Interviewer: The target is steroid delta-isomerase from Propionibacteriales: MPTRDQVEATVRQYVDAVGRQDLDATVALFAELARQEDPVGTPPNVGREAIRAFFTRANGVPFTTTLTGPLLVTGDHAAVHFTIEVDTGRAEPMVVRVIDLIRVDEDGLIADLRAVVDAG

The starting nanobody, numbered sequentially, is: QVQLQESGGGLVQAGGSLRLSCAASGYTVERLITGWYRQAPGKEREFVAAITLFGLTFYADSVKGRFTISRDNAKNTVYLQMNSLKPEDTAVYYCAARKYSSYEYDYWGQGTQVTVSS

Structure prediction before any mutation:
Amino acid sequence: MPTRDQVEATVRQYVDAVGRQDLDATVALFAELARQEDPVGTPPNVGREAIRAFFTRANGVPFTTTLTGPLLVTGDHAAVHFTIEVDTGRAEPMVVRVIDLIRVDEDGLIADLRAVVDAG
Amino acid sequence: QVQLQESGGGLVQAGGSLRLSCAASGYTVERLITGWYRQAPGKEREFVAAITLFGLTFYADSVKGRFTISRDNAKNTVYLQMNSLKPEDTAVYYCAARKYSSYEYDYWGQGTQVTVSS
């Protein structure tokens, strides 16, 4: 069982790395066989190669992230709320609201991630 | 209210190509998961491809490597480039979209017929 502090640190590092569009830092936070359903209702990415491909594509669009709600932790699970401001080529950036449900493993790595996304 | 209008269907020989277009109105297309479904006579409607706001794409196994979905935000339009067409690709193709807050594809076009002759 990861500690509460490990879970919180991993999740905060994840949102920060994603917002910096730091591909290597982002992928390094995932377990080898991690499952990422992002957003929920789409086919999951399983394993670091699939997850790297996902972020390679996502990082092709400029965006920033901002933590916007409490980070909630129960055992090895966390729920984190953040917004993404995305430059989609329109006059104003698009604000996307996200809650990630994340499970962290004994090594402090993300083992499961499910993204609840609202793009307006 | 989101409205979707398909175009680009038709008759084509096996091995040929077609590009379908799905023009969206009433909503900015990048705020949607937009995709294509198809239905052959007597069969259930099946998923073909989808594209998300970050340009992430998903494909049914039967079309991977042959079909490419893309989006042009300026034209508020999603495209399905269909190459190496086979007779089994014959179907009515529907553009479908969902908001990220919905689990369901709530918005559908009228469909466009694609017929692939051998």

Where does it sit?

Designer: The structures, and each mutation's effect on binding, are computed rather than measured. In CDR2, binder F54 nestles among target A58, F63, I84 and V86. CDR1 meets target R90, M94 and the C-terminus, while CDR3 tyrosines cover target P39 to G41, V117 and A119.

Interviewer: Would Y27F+R31E+L53I+G55P make a stronger or weaker binder?

Designer: Much weaker, by prediction. Binder Y27, R31 and G55 start out hydrogen-bonded to target G120, A119 and R57 respectively, with binder L53 against target M94 and V96. The mutant has no reliable placement, so its contacts are unknown.

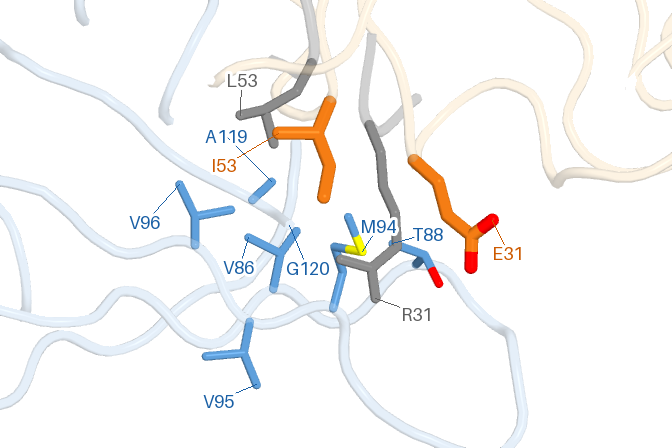
L53I and R31E near target M94, V96 and A119, with old side chains gray, new ones orange and target residues blue. The close-ups each come from a single predicted structure, whose polar contacts are dashed; only those that persist from model to model count as bonds in the text.

Interviewer: Is G55Y+T57E an upgrade over the starting design?

Designer: Yes, a predicted upgrade, and both carry forward. Binder Y55 keeps the backbone hydrogen bond to target R57 and adds packing on target V61. Binder E57 forms a salt bridge with that arginine, where threonine had no lasting contact. Either gain may outweigh CDR1's lost contacts with target T88 and R90.

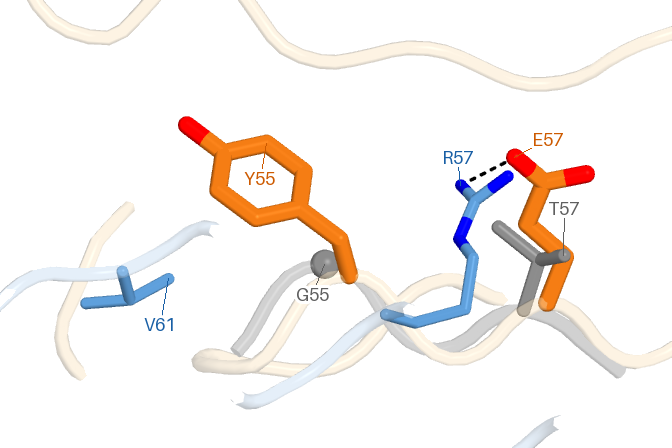
G55Y and T57E beside target R57 and V61.

Interviewer: How would binding shift with L56F+F58Y+R98H+Y103E?

Designer: It is expected to weaken sharply. Beforehand, binder L56 lies against target F54 and R57, binder F58 against target T42 and P43, and binder R98 and Y103 by target V40 and G41. No convincing complex emerges to show which mutation hurts.

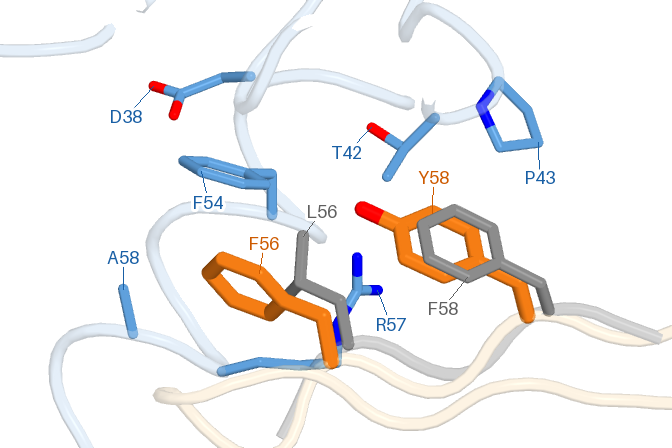
L56F and F58Y near target T42, P43, F54 and R57.

Interviewer: Tighter or looser after T52I+L56I+E57T+Y103R?

Designer: Far looser in the modelling, with no dependable pose. Binder T52 has no steady contact to lose, but E57T removes the charge paired with target R57, and Y103R removes the ring against target V40 and G41. Either could contribute.

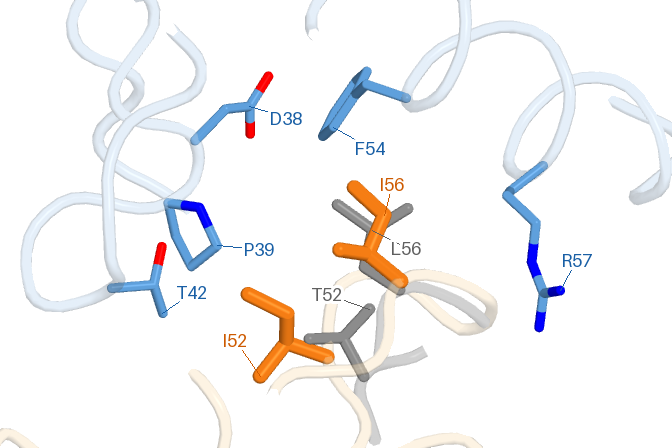
L56I and T52I laid onto the earlier pose, near target D38, F54 and R57.

Interviewer: Would you call R31Y+I33V stronger or weaker?

Designer: Much weaker, as computed. Binder R31 rests on target M94 and hydrogen-bonds to the target A119 backbone, whereas binder I33 only grazes target P39. That makes losing arginine the likelier cause, though the mutant's placement is uncertain.

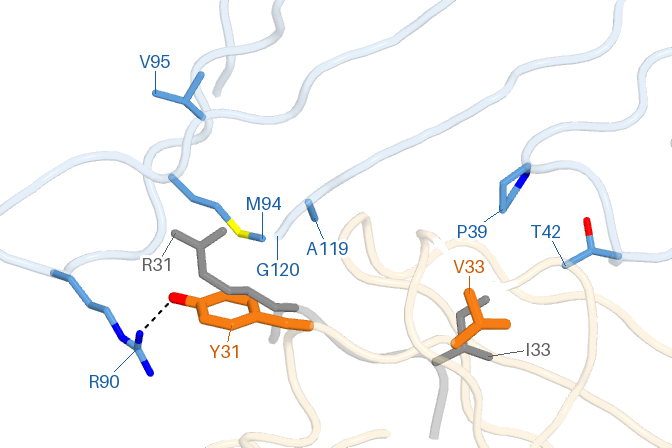
R31Y and I33V near target P39, M94 and A119.

Interviewer: Does R98N+Y100W improve on the best design so far?

Designer: No, it's a large predicted downgrade. Binder R98 skims target V40 and G41, while binder Y100 fits against target P39, V117 and A119. Tryptophan may be too bulky there, but there is no trustworthy pose to check.

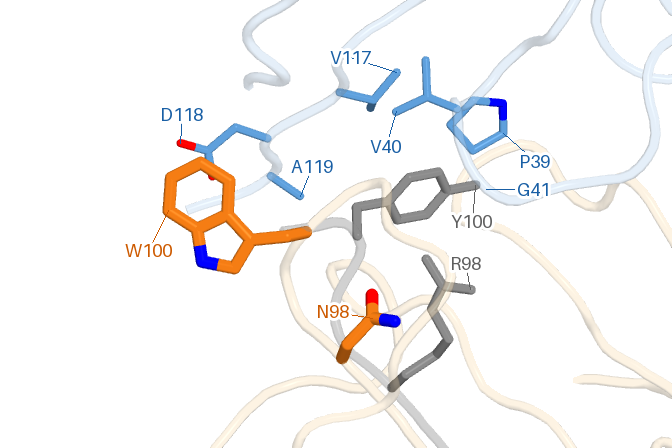
Y100W and R98N near target P39, V40, V117 and A119.

Interviewer: What would R31I+Y103N do to binding?

Designer: Weaken it greatly, the prediction says, leaving the pose unresolved. Isoleucine's side chain cannot hydrogen-bond to target A119, and asparagine offers target V40 and G41 less surface than tyrosine. Both losses may matter.

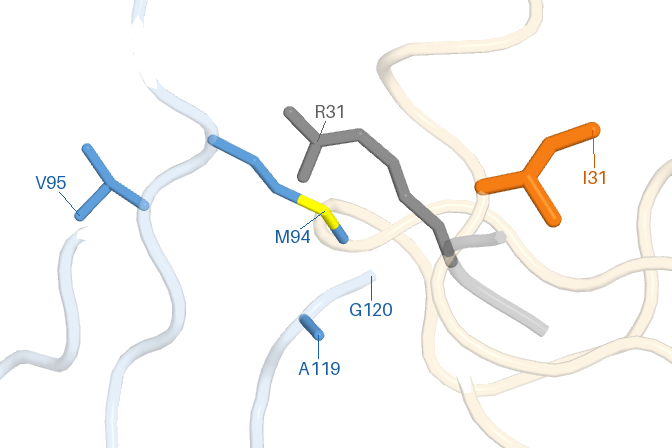
R31I beside target M94 and A119.

Interviewer: Is binding tighter or looser with T28D+Y55D+F58Y+S101T?

Designer: Tighter, by prediction, and all four are kept. Binder D28 gains a salt bridge with target R90, and binder T101 packs against target D118, where serine only brushed target V117. Binder D55 keeps its backbone bond to target R57 but leaves V61, and binder Y58 holds target P43 but leaves T42. Acids near the target's arginines plausibly help, though no mutation is isolated.

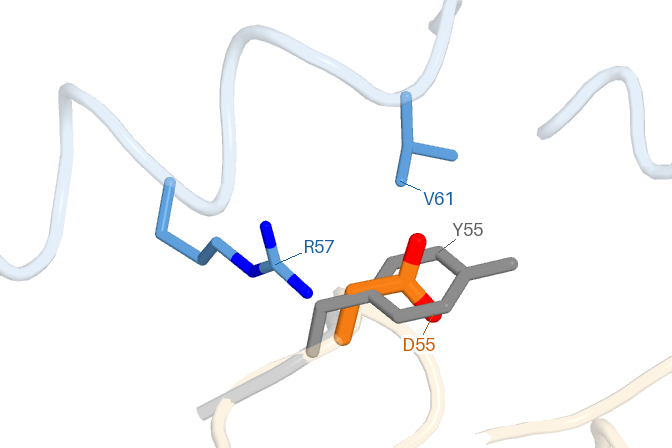
Y55D beside target R57 and V61.

Interviewer: Does D55V+E57T+T101S+Y103P give a stronger or weaker binder?

Designer: A much weaker one, as modelled. The salt bridge to target R57 disappears, and binder V55 hardly reaches that arginine. Binder S101 only grazes target D118, and proline loses tyrosine's packing on target V40 and G41. The damage may be shared between CDR2 and CDR3.

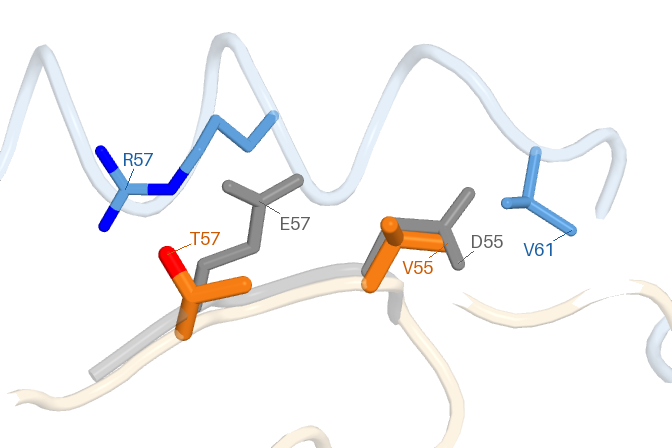
D55V and E57T beside target R57 and V61.

Interviewer: Is R31Q+L56Y an upgrade?

Designer: No, a steep computed downgrade, without a credible pose. Glutamine may not reach the target A119 backbone as arginine does, and tyrosine may crowd leucine's spot against target F54 and R57.

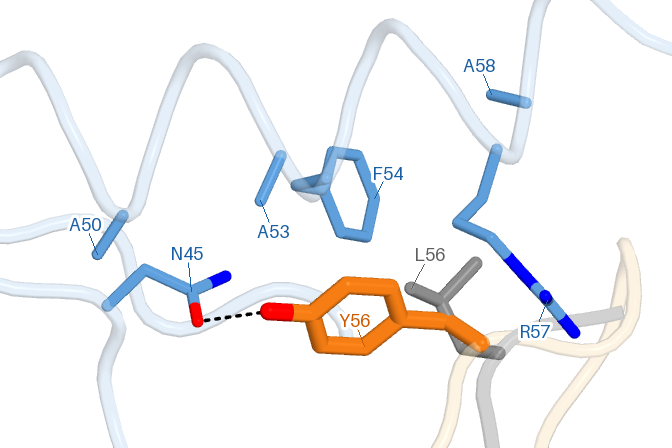
L56Y near target A53, F54, R57 and A58.

Interviewer: How would binding respond to L56S+R98E?

Designer: It is predicted to fall considerably. Serine gives up the nonpolar bulk resting on target F54 and R57, and glutamate reverses a charge beside target V40 and G41. The mutant can't be placed reliably, so either explanation is tentative.

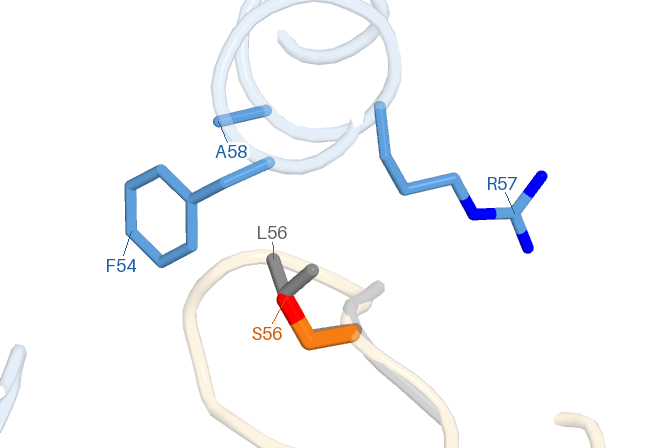
L56S laid onto the earlier pose, near target F54, R57 and A58.

Interviewer: Tighter or looser after R31V+Y100L?

Designer: Much looser is the expectation, and the new contacts are unclear. Valine cannot supply arginine's hydrogen bond to target A119, and leucine may cover target P39 and V117 less well than a flat ring.

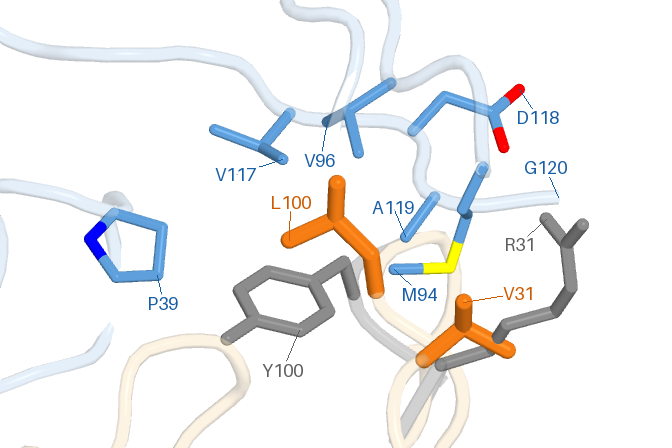
Y100L and R31V laid onto the earlier pose, near target P39, M94, V117 and A119.

Interviewer: With R31K alone, is the binder stronger or weaker?

Designer: Far weaker, by prediction. Lysine still lies on target M94, but the hydrogen bond to the target A119 backbone goes, as does binder N73's backbone bond to target R90. Positive charge apparently isn't enough. Arginine's reach and guanidinium group probably matter, which fits every other replacement here.

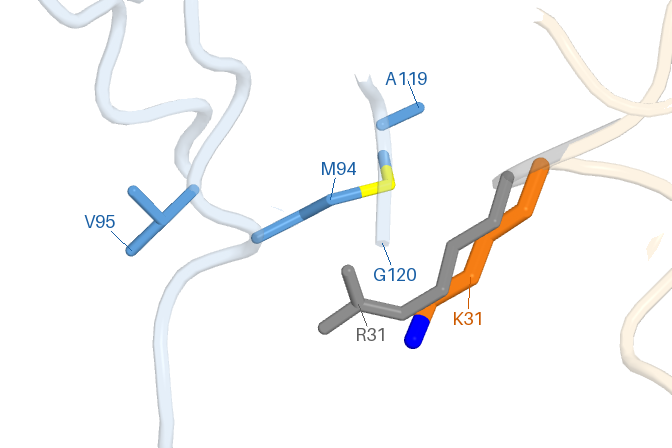
R31K beside target M94, A119 and G120.

Interviewer: Is Y58F+T101S a step up from the best design so far?

Designer: No, a predicted step down. Binder F58 regains target T42 alongside P43, but serine loses threonine's packing on target D118. The missing threonine methyl or tyrosine hydroxyl could be responsible.

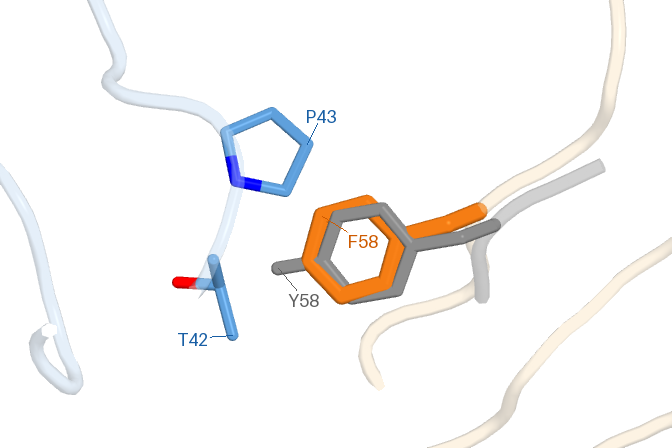
Y58F beside target T42 and P43.

Interviewer: How would binding shift with just L56I?

Designer: It is expected to strengthen, so I56 stays. Leucine touches target F54 and R57, while isoleucine here touches only that phenylalanine, so the contacts don't explain the gain. This mutation also appeared in a much poorer mutant, showing how a group can hide a useful member.

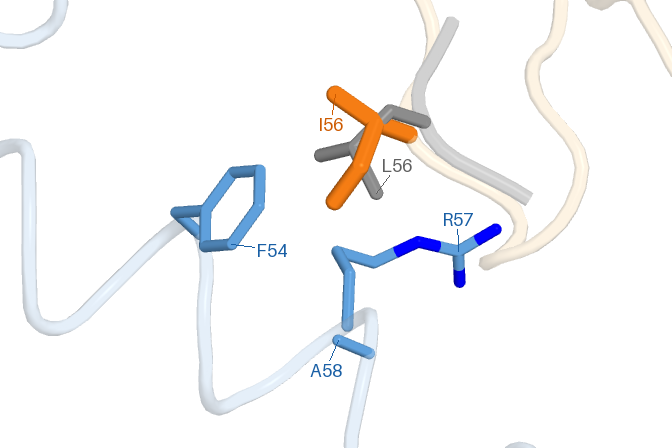
L56I near target F54, R57 and A58.

Interviewer: Tighter or looser with D28E+T52Q?

Designer: Tighter, as computed, and both are kept. Binder Q52 hydrogen-bonds to the target D38 backbone, perhaps because it reaches farther than threonine. Binder E28 rests against target R90 without aspartate's salt bridge, and binder L53 loses target M94. The new hydrogen bond is a plausible cause, but the mutations aren't separated.

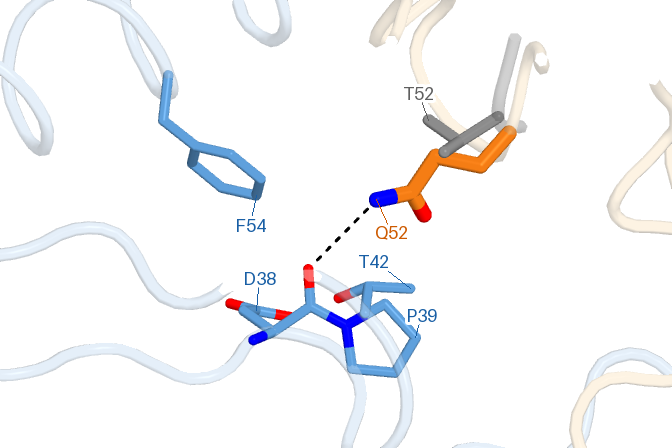
T52Q near target D38, P39, T42 and F54.

Interviewer: Which design is best overall?

Designer: The one carrying T28E+T52Q+G55D+L56I+T57E+F58Y+S101T, which has a confidently modelled interface and is predicted to bind far better than the start: QVQLQESGGGLVQAGGSLRLSCAASGYEVERLITGWYRQAPGKEREFVAAIQLFDIEYYADSVKGRFTISRDNAKNTVYLQMNSLKPEDTAVYYCAARKYTSYEYDYWGQGTQVTVSS

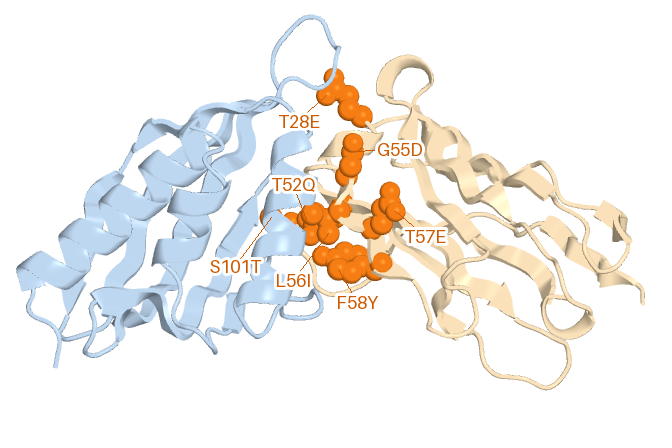
The final complex, with the target pale blue, the binder pale orange and side chains that differ from the start as orange spheres.

Interviewer: What does this target want from a binder?

Designer: The predictions favor a nonpolar center with acidic flanks. Binder F54, never varied, sits among target A58, V61, F63, I84 and V86, and isoleucine beats leucine at binder position 56, against the target's own F54. Binder E30 and E57 pair with target R90 and R57 respectively.

They also favor long side chains that hydrogen-bond to the target's backbone, most clearly binder R31, and more tentatively Q52. In CDR3, they favor Y100, T101 and Y103 for packing, although that evidence comes from combined mutations.

Avoid replacing binder R31, even with lysine. Be wary, too, of removing binder E57, R98 or either of those CDR3 tyrosines, or of putting an aromatic ring or serine at position 56. Each occurs only alongside other mutations, but always with much weaker predicted binding.